# Reading a nanobody's interface with a Bacillus YolD-like protein

The starting design is a nanobody that sits against a loop and the neighbouring strands of a YolD-like protein from Bacillus. Every structure and outcome here is predicted by a model; none is measured.

Target: MNNTGVPKMKGRGMVKWQPFASMPEQFAGIKQIVEEHTKIPRPILTQDAKEEIERELLESMKLQKTIMISYYQNGQILHETVVTKVIARQTRMVFFQDLFGFTLRLKFDDIVSVD

Starting binder: EVQLVESGGGLVQAGGSLRLSCAASGFTVSDAVMGWYRQAPGKQRVVVASIKSSGRTNYPDSVKGRFTISRDNAKNTVYLQMNSLKPEDTAVYYCAKLSRVGNSKELHWGQGTQVTVSS

The predicted pose of the binder on its target:
């Protein structure tokens, strides 16, 4: 009966554990669990809040005004200073230019606030 | 501690060329998003060149084809080559580094170097 811990492993690091092939799956699982614990749920906005966001984006686009946006991505709220370049109403996408001129493309529904 | 020191500004005639330098310390320029801004009298600072860590660059139409951003990773230095200069290019030029602070992004600036283009 070698149910006692694997006689061929008494004390030999063989304390066991799965072969190398299972380590990547364990890391993936641990990473997934950590990400789930640090994520927040998507904020729910009132219709009035959405309308205000749209007004601020239109003003930014019309005047080429720099604004600070907050947006939801992958369980986090991120903040970026941008200028609104295009509001694509049919696809509900908004194209921004960041401080260095690179494009940031977001769904309108991912924008949480404009400051 | 991040420090950016610009140099190379001066007075130049229209049609001339100038190369600005930005000596960086406290970080590795090849790992960062770097850029050059300018501020003309009475106007807001605007970006005129940028470079990502990948080496991808961006320029506004007003300077595209005339200005070139580059870096020398061995010297930890960023350059702005400005050719075919126009009086409208007269401004204080600032080197900038993009930093992430928490969930936000911020710019760290140098002190600036004056470029004056005479007609």
């Amino acid at each position: 009966m070698n149910n006692t811990g694997v006689p061929k492993m008494k004390g030999r690091g063989m304390v066991k554990w799965q072969p190398f092939a299972s380590m990547p799956e364990q890391f993936a699982g641990i990473k997934q669990i950590v990400e789930e614990h640090t994520k927040i749920p998507r904020p729910i906005l009132t219709q009035d809040a959405k309308e205000e966001i749209e007004r601020e984006l239109l003003e930014s686009m019309k005047l080429q005004k720099t604004i600070m946006i907050s947006y939801y991505q992958n369980g986090q709220i991120l903040h970026e200073t941008v200028v609104t370049k295009v509001i694509a109403r049919q696809t509900r996408m908004v194209f921004f230019q960041d401080l260095f001129g690179f494009t940031l493309r977001l769904k309108f529904d991912d924008i949480v606030s404009v400051d | 501690e991040v420090q950016l020191v610009e140099s190379g500004g001066g007075l130049v005639q229209a049609g001339g060329s100038l190369r600005l330098s930005c000596a960086a310390s406290g970080f590795t320029v090849s790992d960062a998003v770097m850029g050059w801004y300018r501020q003309a009298p009475g106007k807001q600072r605007v970006v005129v060149a940028s470079i990502k860590s990948s080496g991808r660059t961006n320029y506004p139409d007003s300077v595209k084809g005339r200005f070139t951003i580059s870096r020398d990773n061995a010297k930890n230095t960023v350059y702005l080559q400005m050719n075919s200069l126009k009086p409208e290019d007269t401004a204080v030029y600032y080197c900038a580094k993009l930093s992430r602070v928490g969930n936000s992004k911020e710019l760290h600036w140098g002190q600036g170097t004056q470029v004056t283009v005479s007609s």

Numbering is sequential along each chain and follows no antibody scheme.

The target's loop residue F100 is surrounded by binder residues V33, Y37, V47, S50, A96, L98 and L107. The binder's Y37, S50 and N58 hydrogen-bond to that loop's backbone, and its K52 rests against target F102. CDR3 also reaches the target strand running from I77 to E80.

Each variant is compared with its parent, the best design so far.

## 1. K105→L

Problem: Would the K105→L variant be a stronger or a weaker candidate for binding the target?

Solution: Weaker, the prediction suggests. In the parent, K105 of CDR3 lies against target E80 and forms a salt bridge with it. Leucine has no charge to offer, which may explain why the variant cannot be placed reliably.

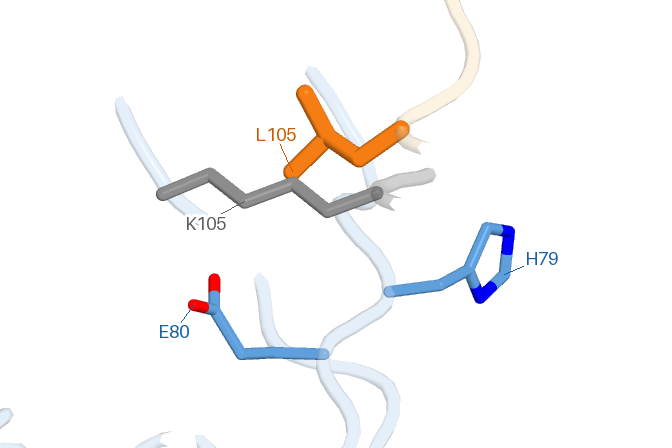
K105→L near target H79 and E80, overlaid on the parent's pose, with the old side chain gray, the new one orange and target residues blue. The close-ups each come from a single predicted structure, whose polar contacts are dashed; the discussion ignores those that don't recur across predictions.

## 2. N103→S

Problem: Is N103→S a replacement that gains affinity?

Solution: No, predicted affinity is about the same, so the parent stays. N103 in CDR3 hydrogen-bonds to the backbone of target I77, touches L78 and pairs backbone to backbone with H79. Serine is also small and polar, but its variant's pose is too uncertain to show which contacts survive.

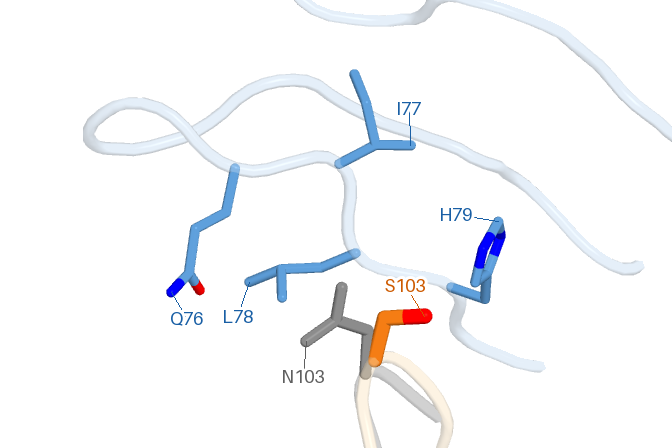
N103→S beside target Q76, I77, L78 and H79.

## 3. N103→G

Problem: Should the N103→G variant bind worse than the parent?

Solution: Yes, it is predicted to bind worse, and no dependable pose emerges. Glycine leaves no side chain to meet target I77 or L78, and its flexibility may loosen the backbone pairing with H79.

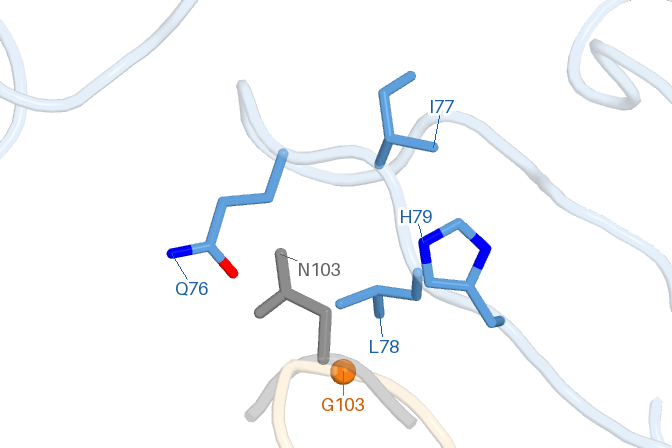
N103→G on the parent's pose, with target Q76 through H79.

## 4. T57→I

Problem: Is binding better after T57→I, or not?

Solution: Not better; modelled binding is essentially unchanged, and threonine stays. Either side chain at this CDR2 position only grazes target F102, so extra hydrophobic surface probably has little to act on.

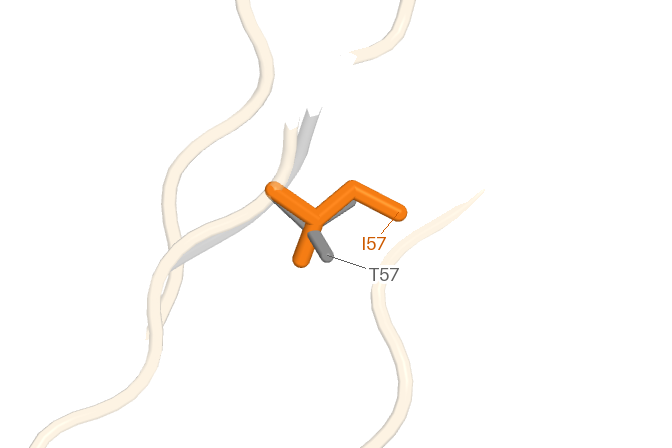
T57→I with the parent laid onto the variant's pose and no target residue near enough to draw.

## 5. K105→N

Problem: Does K105→N leave binding unchanged?

Solution: No, computed binding goes down, and the binder's placement is uncertain. Asparagine is polar, but too short and too neutral to reproduce lysine's salt bridge with target E80. Taken with leucine, this suggests that charge and reach matter here.

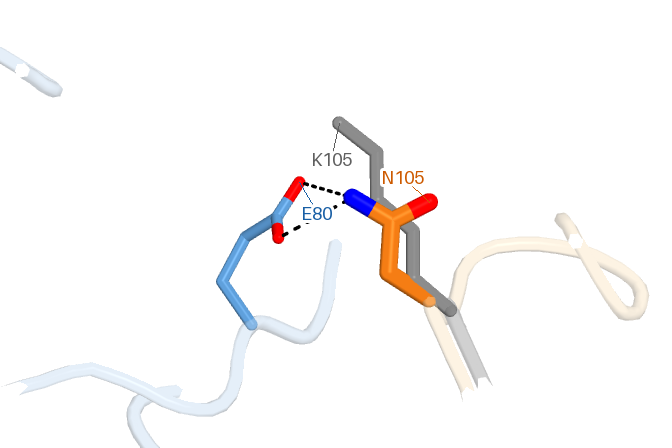
K105→N beside target E80.

## 6. N103→E

Problem: Does N103→E tend to improve or spoil binding?

Solution: It tends to spoil it, by prediction. The replacement brings a negative charge to where asparagine meets target I77, L78 and H79. Repulsion from nearby target E80 is conceivable, though there is no trustworthy pose to confirm it.

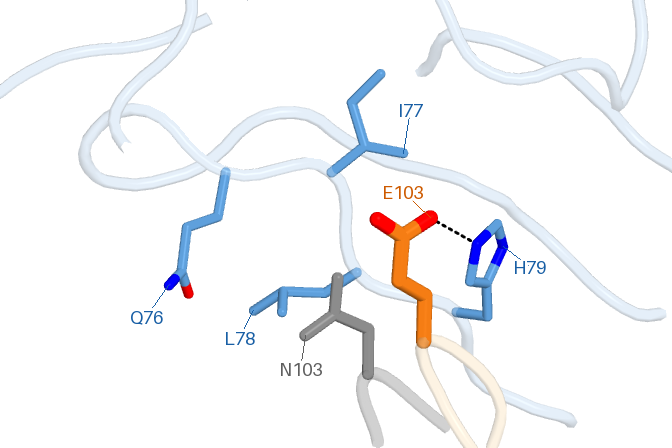
N103→E with target Q76 through H79.

## 7. S50→D

Problem: Would S50→D make a stronger or a weaker candidate?

Solution: Weaker, according to the model. S50 in CDR2 hydrogen-bonds to the backbone of target F100 and nestles against F100 and F102. The variant's geometry is unresolved, but burying a charge beside two aromatic rings is likely to be costly.

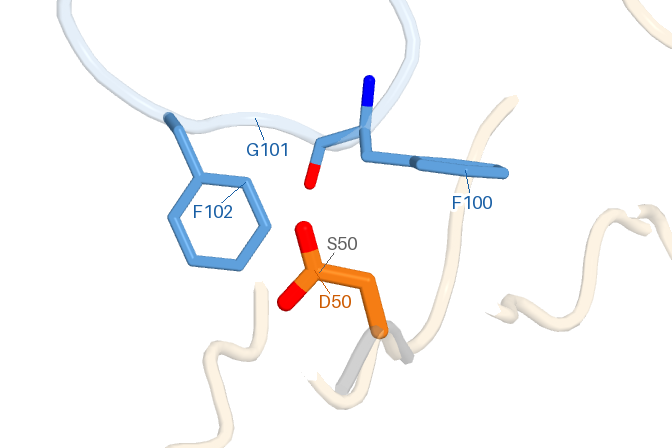
S50→D on the parent's pose, with target F100, G101 and F102.

## 8. N58→Q

Problem: Does N58→Q bring a gain in affinity?

Solution: No, it reduces predicted affinity and leaves the pose in doubt. N58 in CDR2 hydrogen-bonds to the backbone of target G101 and contacts G101 and F102. Glutamine carries the same amide one carbon farther out, perhaps too far for that bond.

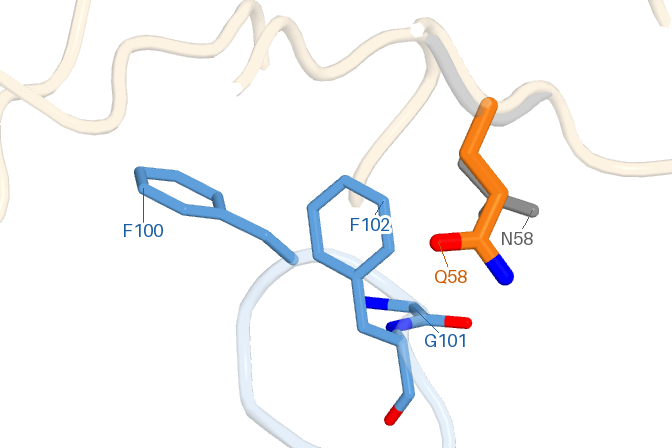
N58→Q on the parent's pose, with target F100, G101 and F102.

## 9. N103→K

Problem: Should we expect N103→K to bind worse than the parent?

Solution: No, it is expected to bind about as well, and the parent is retained. Without a reliable pose, we cannot tell whether lysine keeps asparagine's contacts with target I77, L78 and H79. Its tolerance does suggest that length alone is not glutamate's problem.

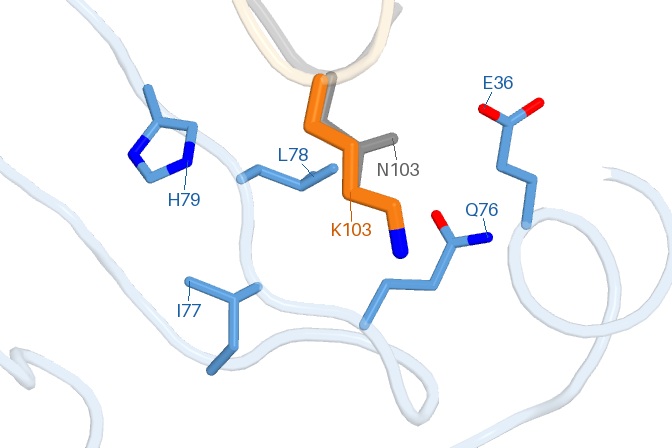
N103→K with target E36 and Q76 through H79.

## 10. L107→F

Problem: Is binding better after L107→F, or not?

Solution: It is not; predicted binding is worse. L107 in CDR3 lies against target L99 and F100. Phenylalanine is hydrophobic too, but its larger, rigid ring may crowd them. The model offers no firm arrangement against which to check this.

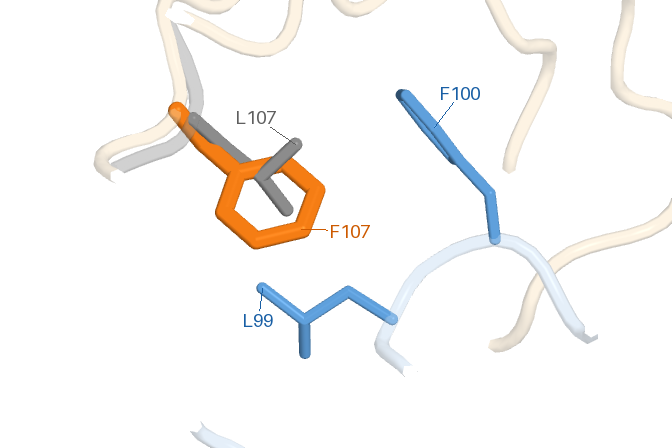
L107→F on the parent's pose, with target L99 and F100.

## 11. S50→F

Problem: Does S50→F leave binding as it is?

Solution: No, modelled binding falls, and the complex is poorly defined. Phenylalanine gives up serine's hydrogen bond to the target F100 backbone, and there is probably no room for another ring beside target F100 and F102.

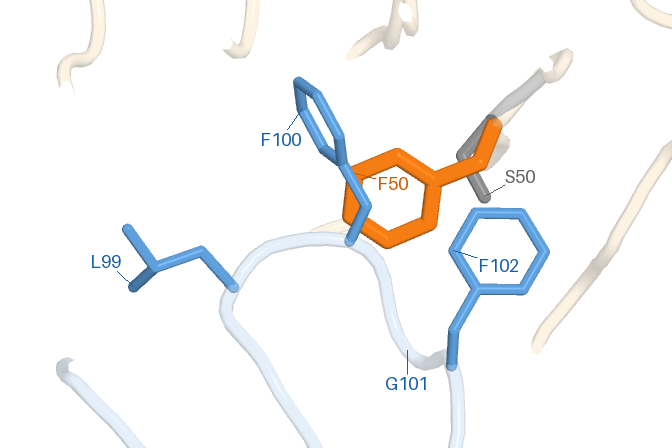
S50→F on the parent's pose, with target L99 through F102.

## 12. N103→D

Problem: Is N103→D likely to improve binding or spoil it?

Solution: It is predicted to spoil it. Aspartate has nearly asparagine's shape, but is negative and cannot donate a side-chain hydrogen bond to the target I77 backbone. The pose is uncertain, yet with both acids faring worse while serine and lysine are tolerated, charge is a plausible cause.

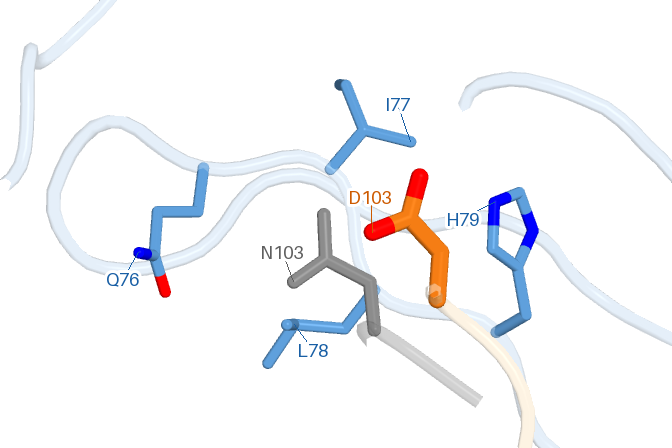
N103→D beside target Q76 through H79.

## 13. S50→L

Problem: Is the S50→L variant a stronger or a weaker candidate?

Solution: Weaker, as computed, with no settled pose. Leucine might seem to suit target F100 and F102, but it lacks serine's hydroxyl. Like aspartate and phenylalanine, it may be too large and cannot donate the hydrogen bond to the target backbone.

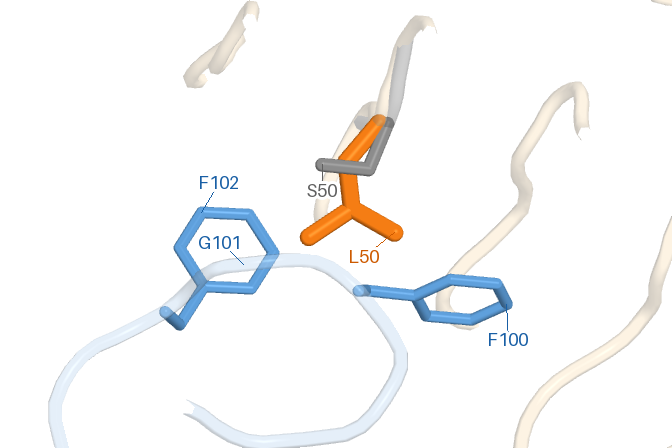
S50→L on the parent's pose, with target F100, G101 and F102.

## 14. V33→A

Problem: Is V33→A a replacement that gains affinity?

Solution: Yes, predicted affinity improves greatly, and this variant becomes the parent. V33 in CDR1 touches target F100, and alanine keeps that contact while the pose shifts. Removing two methyl groups may let the binder settle more comfortably around the ring, although the contacts alone do not explain the gain.

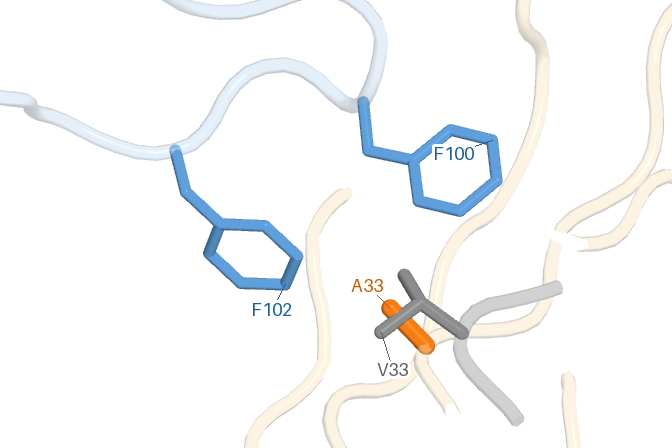
V33→A with target F100 and F102.

## 15. K105→L

Problem: With A33 now in the binder, should K105→L bind worse than the parent?

Solution: Yes, far worse by prediction, so lysine stays. Leucine again removes the charge that pairs with target E80, and the binder again has no reliable placement. The gain from A33 apparently does not make that salt bridge dispensable.

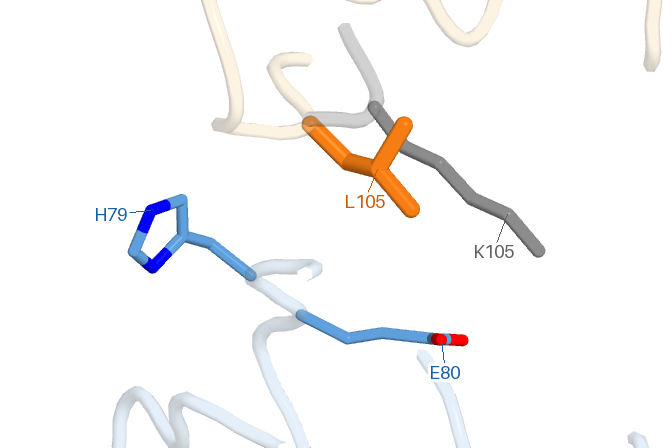
K105→L beside target H79 and E80.

## 16. S50→L

Problem: Is binding better after S50→L in the A33 parent, or not?

Solution: It is not; modelled binding is far worse, and serine stays. The variant's pose is doubtful, but trimming binder position 33 seems neither to make room for leucine beside target F100 and F102 nor to offset the lost hydrogen bond.

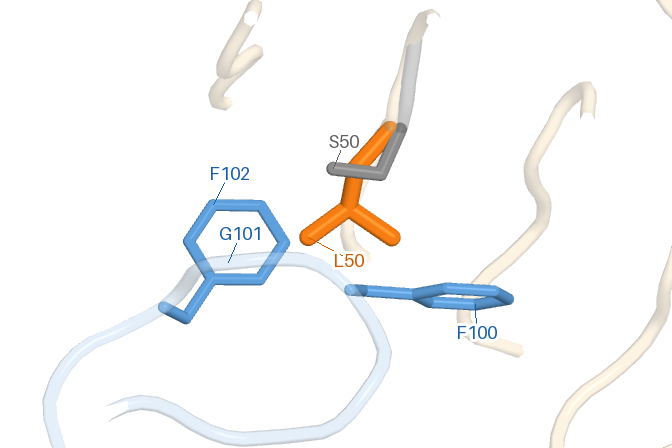
S50→L overlaid on the parent's pose, near target F100, G101 and F102.

## 17. R100→F

Problem: Does R100→F in the binder leave binding unchanged?

Solution: No, predicted binding rises sharply, and the replacement is kept. Arginine at this CDR3 position only brushes target L78, whereas phenylalanine packs against it, giving leucine a hydrophobic partner.

Elsewhere, binder L98 gains contact with target L99, and binder K105 gains a backbone-to-backbone hydrogen bond with target H79. Binder N103 stops packing against target I77 but still hydrogen-bonds to it. The new ring may help seat CDR3 along the strand.

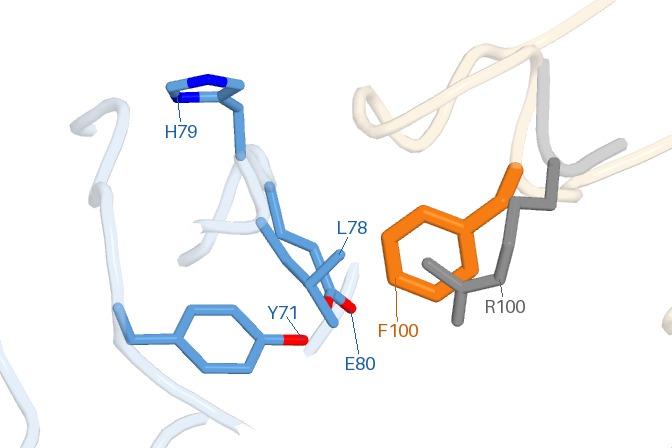
Binder R100→F with target Y71, L78, H79 and E80.

## What this target wants from a binder

The best design overall is V33→A + R100→F. It is predicted to bind far better than the start, and its interface is modelled with confidence.

Final binder: EVQLVESGGGLVQAGGSLRLSCAASGFTVSDAAMGWYRQAPGKQRVVVASIKSSGRTNYPDSVKGRFTISRDNAKNTVYLQMNSLKPEDTAVYYCAKLSFVGNSKELHWGQGTQVTVSS

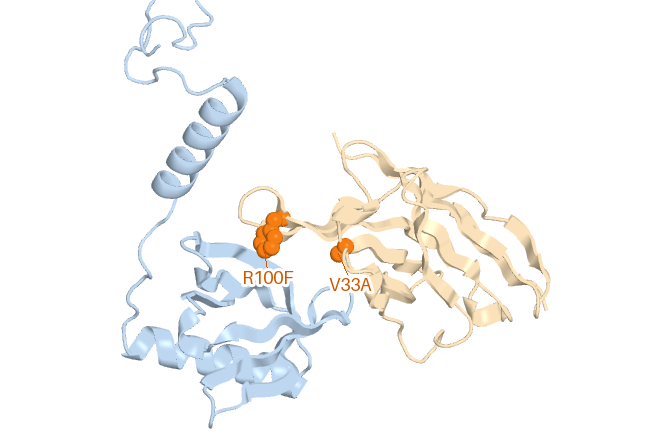
The whole final complex, with the target pale blue, the binder pale orange and the side chains that differ from the start as orange spheres.

At the target loop, the predictions favor a largely hydrophobic pocket around target F100, lined by binder A33, Y37, V47, A96, L98 and L107. Size matters: alanine is preferred to valine at 33, and leucine to phenylalanine at 107. Binder Y37 and the short, polar S50 and N58 hydrogen-bond to the loop's backbone, with N58 now bonding to target F100 in place of G101.

Along the target strand, the predictions favor phenylalanine at binder position 100 against target L78, lysine at 105 opposite target E80, and backbone pairing with target H79. Binder position 103 accepts asparagine, serine or lysine, while threonine and isoleucine serve about equally at 57.

They disfavor aspartate or bulky hydrophobic residues at binder position 50, a longer amide at 58, glycine or an acid at 103, and loss of the positive charge at 105.